# A minibinder on the helical surface of VapC

The binder covered a largely helical surface of the ribonuclease VapC, where leucines and a phenylalanine formed a hydrophobic floor, bordered by a short polar loop and several charged side chains. Every structure and binding outcome described here was computed, not measured.

Target sequence: MYLDASAIVAILSNEDDAGYLLAKLEKTKSPIYYSSLTMFEAVISLARRLANKQVGSQAPIPTETIDMAQAHVEKFMSELGAREMAISGATHRRAIEAARIYGKFVAHPARLNLGDCFAYACAQEYRLPLLFKGDDFPKTDIELA

Starting binder: SPSAESVDALIAALERAVEELEAAGGGDEEEIAEMRKLIRLLRALPKGRSLSLMDYAPVFQAEIVLELHRRRLR

The predicted pose of the binder on its target:
Amino acid sequence: MYLDASAIVAILSNEDDAGYLLAKLEKTKSPIYYSSLTMFEAVISLARRLANKQVGSQAPIPTETIDMAQAHVEKFMSELGAREMAISGATHRRAIEAARIYGKFVAHPARLNLGDCFAYACAQEYRLPLLFKGDDFPKTDIELA
Amino acid sequence: SPSAESVDALIAALERAVEELEAAGGGDEEEIAEMRKLIRLLRALPKGRSLSLMDYAPVFQAEIVLELHRRRLR
Repeated sequence: MYLDASAIVAILSNEDDAGYLLAKLEKTKSPIYYSSLTMFEAVISLARRLANKQVGSQAPIPTETIDMAQAHVEKFMSELGAREMAISGATHRRAIEAARIYGKFVAHPARLNLGDCFAYACAQEYRLPLLFKGDDFPKTDIELA
Repeated sequence: SPSAESVDALIAALERAVEELEAAGGGDEEEIAEMRKLIRLLRALPKGRSLSLMDYAPVFQAEIVLELHRRRLR
């Protein structure tokens, strides 16, 4: 399966659906994949959540909070045995197509942002079911994990 | 898998963090509630069998919460 940053952050932040997401990860017989963009988004999103607790939502993220978030995300992905897949030249074409059809840029109800379009493209390229949190991907044609 | 000793250490650290936040006064109720939830989950971990990913997740979550608390005190 392809693991989206939204699922990583939900698990590490112990959000209400963390148990559901963990059950999906535990049940899979297939390798768990991510991309370098997955790592960037998960680290920055977790760092923002931690910074909100430290200095509030209007303050910039302290650089040491990014370091903390990176260490915890990397440890979690290592314990999962997750495998990084490359973002190729074909990947951006698929991501632009996702943006054209489902993107917030065209006011589609799915409201896919930059990262979502690349998660869609990576998962579609290798025909992987997508594990995520939120309402956006169910409004697309991507196979859900 | 975490040892029983390492899980007990996390519980003790969370209990100390709750005491510190309660002594410092209001504004931390959500964080205290999160720490208490993690204490319950860690205490409920099965003994005598291998831990699943679902069982092990509170360990990851507790480590994050405790590091955040430690940094806020500096």

The 74-residue binder laid its third helix across this surface, from L53, against target L22, L25 and L80, to R71, against target M68. Each mutant was made from, and compared with, the best design so far, called the working design. Residues belong to the binder unless assigned to the target.

## Along the third helix

S52→K with Q61→P was predicted to diminish binding severely. S52, in the loop before the helix, had only grazed target E26, but Q61 had hydrogen-bonded to target N14 and the backbone of target I11. The mutant could not be placed reliably. Proline cannot make those bonds and probably distorted the helix too.

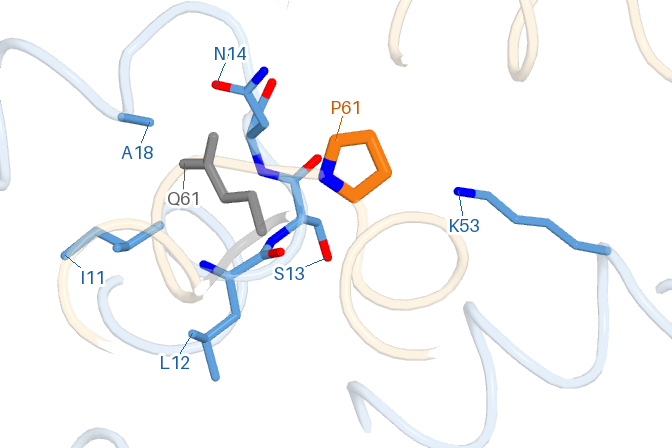
Q61→P, laid onto the earlier design's pose near target I11 and N14, with the old side chain gray, the new one orange and target residues blue. Throughout, dashed lines are the polar contacts of just the one model drawn; only those that persist from model to model count as bonds in the text.

The modelled interface deteriorated with Y56→S and E67→Y. Y56 had been marginal, beside target E79, whereas E67 had rested on target M68 and hydrogen-bonded to target H72. No dependable arrangement emerged, but tyrosine may have been too bulky to reproduce that bond.

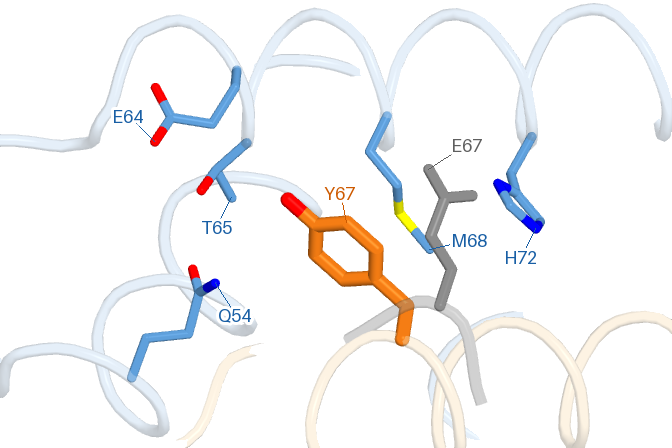
E67→Y beside target M68 and H72.

Combining E63→R with I64→A made the modelled interface deteriorate sharply. E63 had formed a salt bridge with target K75, and I64 had sat among target L12, L50 and H72. The new contacts were uncertain; presumably arginine brought like charges together while alanine left a hydrophobic hollow unfilled.

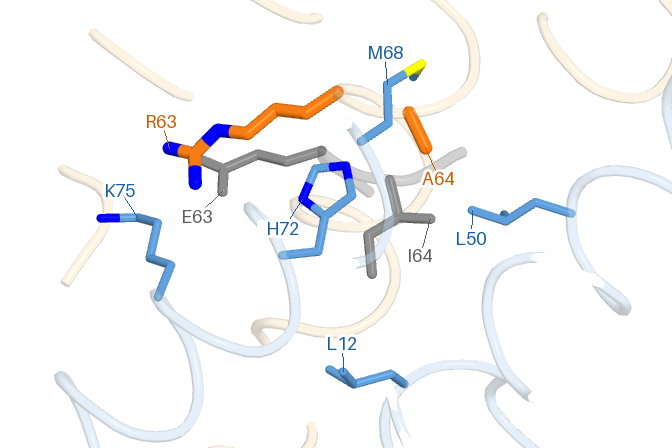
I64→A and E63→R with target L12, L50, H72 and K75.

E63→I and L68→I were predicted to diminish binding greatly. L68 had lain against target L50, K53 and Q54, and the mutant found no convincing position. Isoleucine branches closer to the backbone and may have fitted poorly there, though its effect could not be separated from that of a hydrophobic residue at 63.

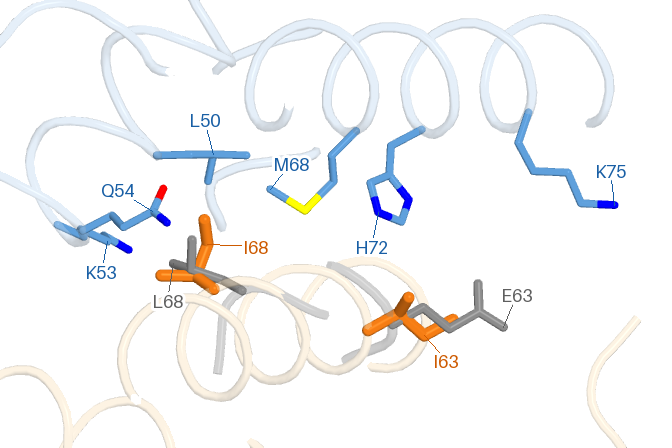
L68→I and E63→I with target L50, K53, Q54 and K75.

With L10→F and I64→A, the modelled interface deteriorated. L10, in the first helix, had no lasting contact with the target. The docking became uncertain, perhaps because alanine could not reach target L12 and L50, or because phenylalanine disturbed the binder's own fold.

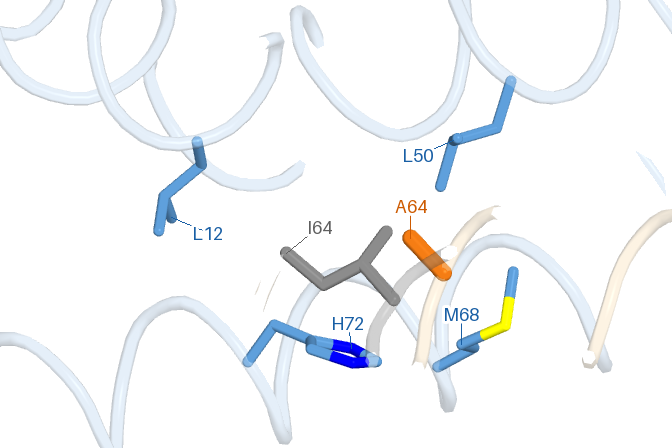
I64→A facing target L12, L50 and H72.

The mutant M54→W, A57→V, R71→Y was predicted to diminish binding. M54 and A57 had both touched target L22, M54 also reaching target A23, while R71 had leaned on target M68. Added bulk may have kept the helix from seating, although no trustworthy placement was available to show it.

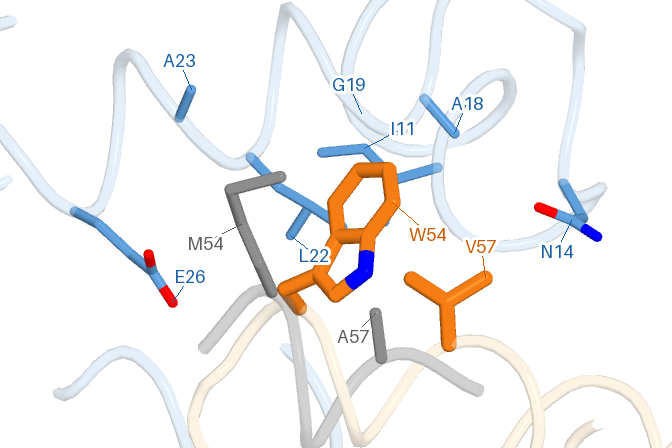
M54→W and A57→V near target L22 and A23.

## The hydrophobic floor and its rim

S52→H together with F60→V caused the modelled interface to deteriorate. The F60 ring had packed against target F76 and E79. The mutant's position was unresolved, but valine was probably too short to cover the same ground.

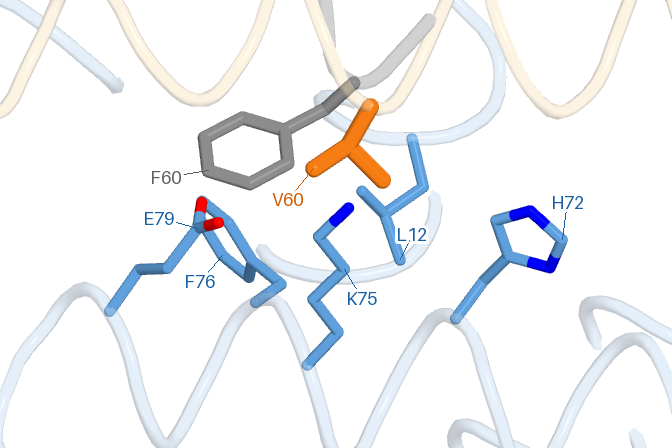
F60→V opposite target F76 and E79.

Predicted binding diminished with A57→I and E67→K. With no reliable complex to inspect, two explanations remained: isoleucine could have crowded target L22, and lysine could not accept a hydrogen bond from target H72 as glutamate could.

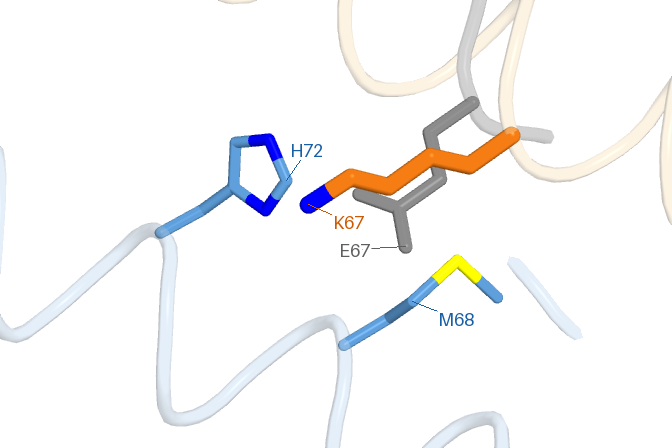
E67→K next to target M68 and H72.

After I64→E and R71→P, the modelled interface deteriorated drastically. The binder had no well-defined seat. A carboxylate between target L12 and L50 would be costly to bury, and proline probably disrupted the helix end that had met target M68.

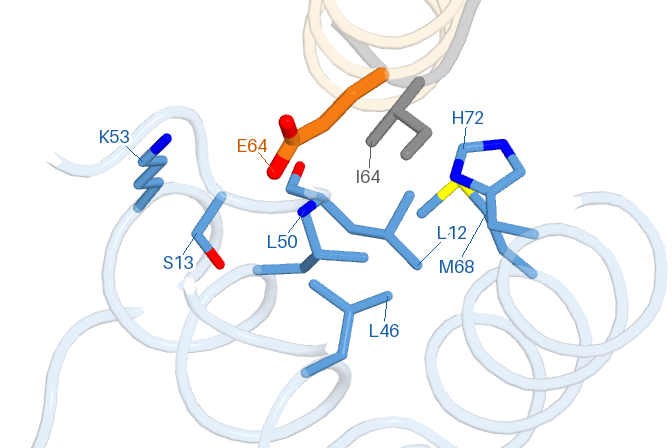
I64→E among target L12, L46, L50 and H72.

M54→F, Q61→A and I64→A were together predicted to diminish binding. The alanines removed the amide that had bonded to target I11 and N14 and most of the side chain covering target L12 and L50. How phenylalanine suited target L22 and A23 stayed unknown, since the placement was doubtful.

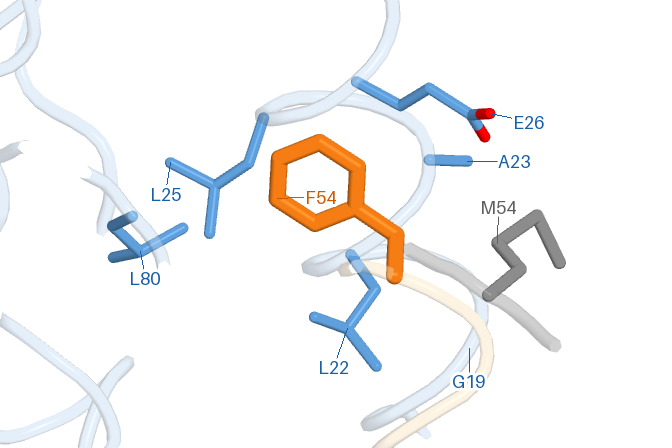
M54→F near target L22 and A23.

For E63→K with I64→V, predicted binding diminished steeply. Lysine may have repelled target K75, and valine offered the hydrophobic floor one carbon fewer. No credible pose emerged to distinguish these effects.

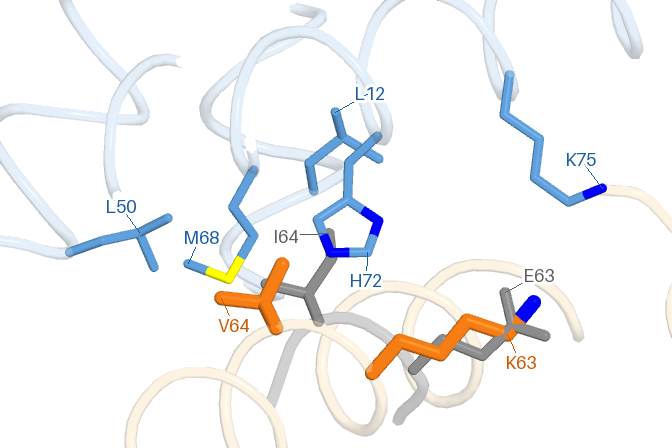
I64→V and E63→K with target L12, L50, H72 and K75.

## The target backbone at L12 and L50

Q61→H with L68→Q was predicted to boost binding greatly, and this became the working design. H61 exchanged the hydrogen bonds to target I11 and N14 for one to the backbone of target L12, nestling against target L12, S13 and N14. Q68 kept leucine's contacts with target L50 and Q54, traded target K53 for target M68, and hydrogen-bonded to the backbone of target L50.

Nearby, A57 shifted from target L22 to A18, and F60 left target E79 and gained target L12. Polar side chains that both packed and bonded to backbone seemed to suit these sites, though neither replacement was tested alone.

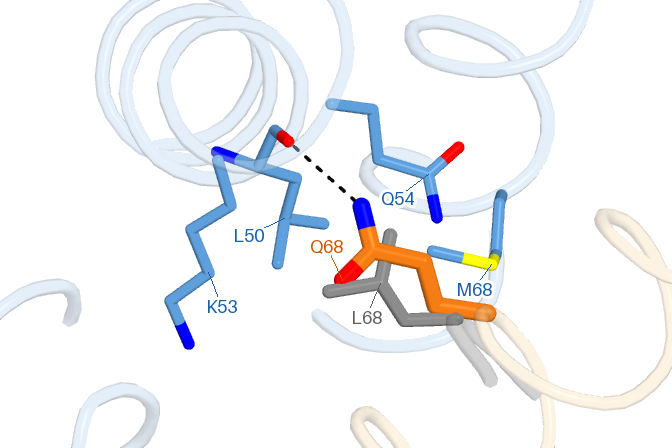
L68→Q amid target L50, K53, Q54 and M68.

The modelled interface deteriorated badly with L41→K, F60→I and H61→Y. Position 41, in the second helix, only brushed target N14 either way. I60 retained target F76 but lost target L12 and L22, while Y61 hydrogen-bonded to target K53 instead of the target L12 backbone. A57 also lost target A18. Both the thinner packing and the missing backbone bond probably mattered.

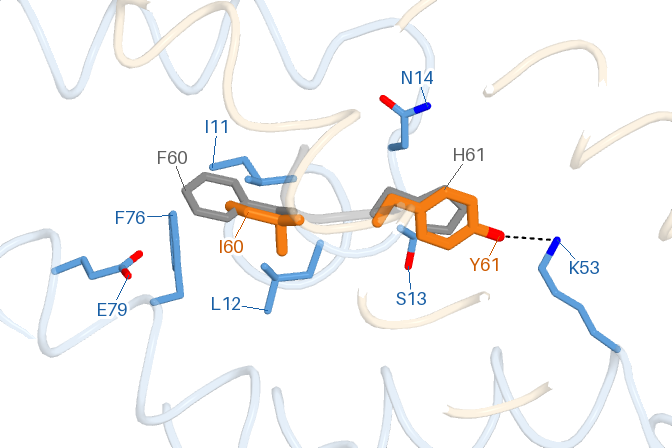
H61→Y and F60→I with target L12, N14, K53 and F76.

A57→W and Q68→V were predicted to diminish binding. Tryptophan reached target I11, L12, N14 and L22, but valine gave up the bond to target L50 and touched only target K53. F60 moved off target L12 toward target K75 and E79. E34 lost its salt bridge to target K53, and the L53 backbone its hydrogen bond to target E26. The extra packing apparently did not repay these losses.

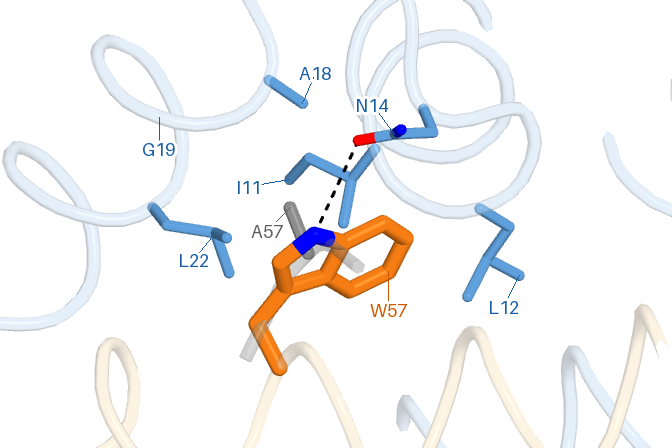
A57→W among target I11, L12, N14, A18 and L22.

## The edge near target A23

With S52→A and M54→K, the modelled interface improved, and both replacements were carried forward. Position 52 still only skimmed target E26. K54 lay against target G19 and A23, where methionine had touched target L22 and A23. P58 gained target N14, while L53 lost target L25. Lysine may suit an edge where its stem can pack and its charge stay solvated, but the contacts did not clearly explain the gain.

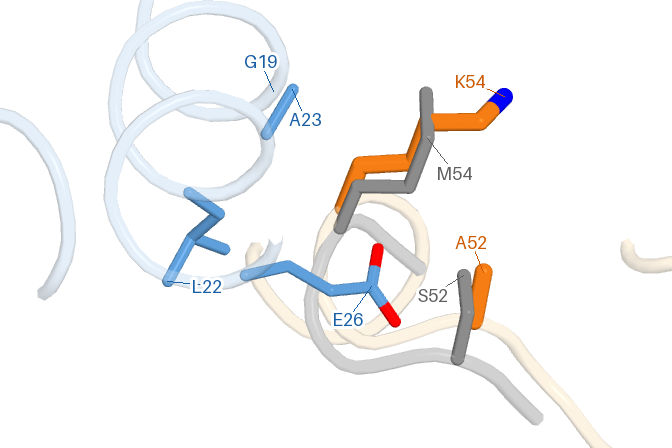
M54→K and S52→A beside target G19, L22, A23 and E26.

## The polar borders

Introducing E34→W, H61→Y and R72→S diminished predicted binding. W34 reduced the salt bridge with target K53 to simple packing, and position 72 remained peripheral to target Q54. Tyrosine again bonded to target K53 in place of the target L12 backbone, which suggested that histidine's smaller ring positioned its donor better.

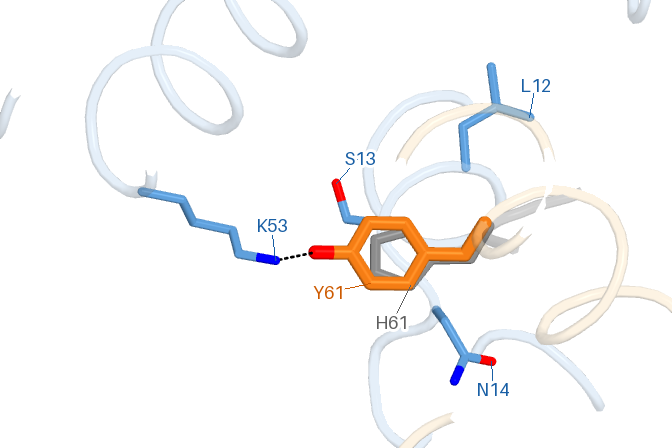
H61→Y with target L12, S13, N14 and K53.

H61→V plus Q68→W made the modelled interface deteriorate severely. Valine still touched target S13 and N14, and tryptophan spread over target Q54, T65 and M68. However, the bonds to the target backbone at L12 and L50 vanished, as did the contact of P58 with target N14. Packing alone seemed a poor substitute.

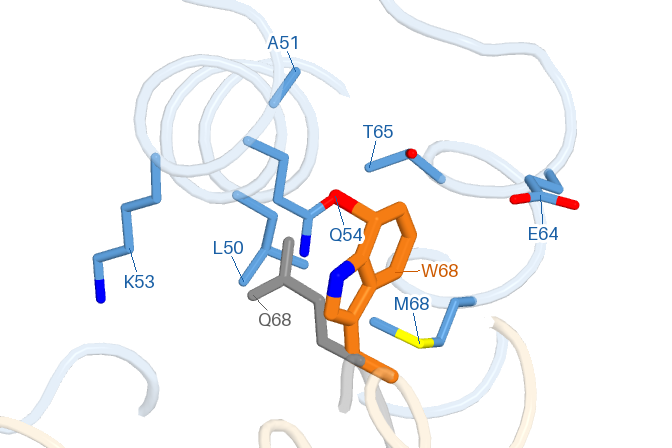
Q68→W near target L50, Q54, T65 and M68.

A9→G, Y56→M and E63→Q were predicted to boost binding and entered the working design. Position 9 still made no steady contact, and position 56 still only grazed target L22. Q63 gave up the salt bridge, merely brushing target H72 and K75, while L53 regained target L25. The source of the gain was unclear, but the bridge was evidently dispensable in this background.

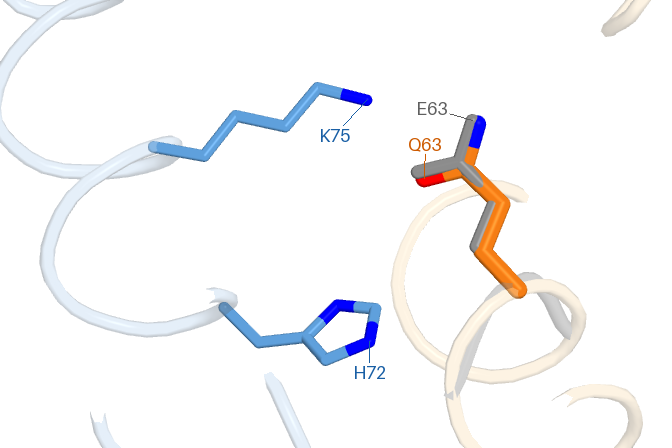
E63→Q beside target H72 and K75.

## The whole interface

The best design overall carried A9→G, S52→A, M54→K, Y56→M, Q61→H, E63→Q and L68→Q. Its modelled interface had improved greatly over the start and was predicted with confidence.

Final binder: SPSAESVDGLIAALERAVEELEAAGGGDEEEIAEMRKLIRLLRALPKGRSLALKDMAPVFHAQIVLEQHRRRLR

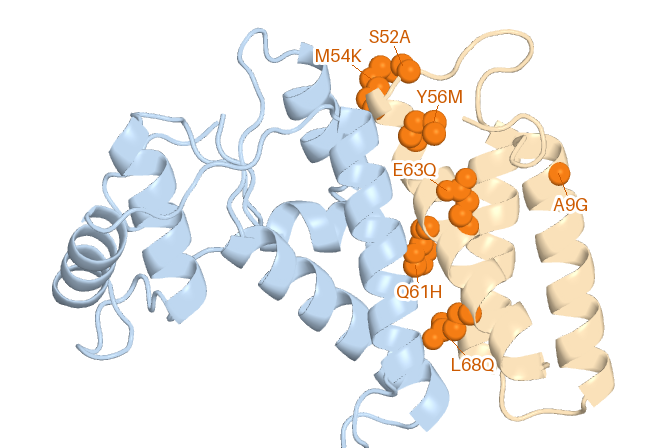
The final complex, with the target pale blue, the binder pale orange and side chains that differ from the start as orange spheres.

The predictions favored a helix with a hydrophobic middle: an aromatic F60 over target I11, L12, L22 and F76, and a full-sized I64 against target L12, L50 and H72, supported by L53 on target L22 and L25. Alongside, they favored side chains that could both pack and hydrogen-bond to target backbone, histidine at 61 and glutamine at 68. Around the rim, E67 bonded to target H72 and R71 to the backbone of target E64, while E34 and K37 formed salt bridges with target K53 and D16, respectively. Lysine was accommodated at 54, and neutral glutamine at 63.

Because replacements always came in combination, the individual warnings remain inferences. The predictions disfavored mutants with proline at 61 or 71, smaller residues at 60 or 64, charge at 64, added bulk at 57, or positive charge at 63 or 67, as well as those that gave up the bonds from 61 and 68 to the target backbone.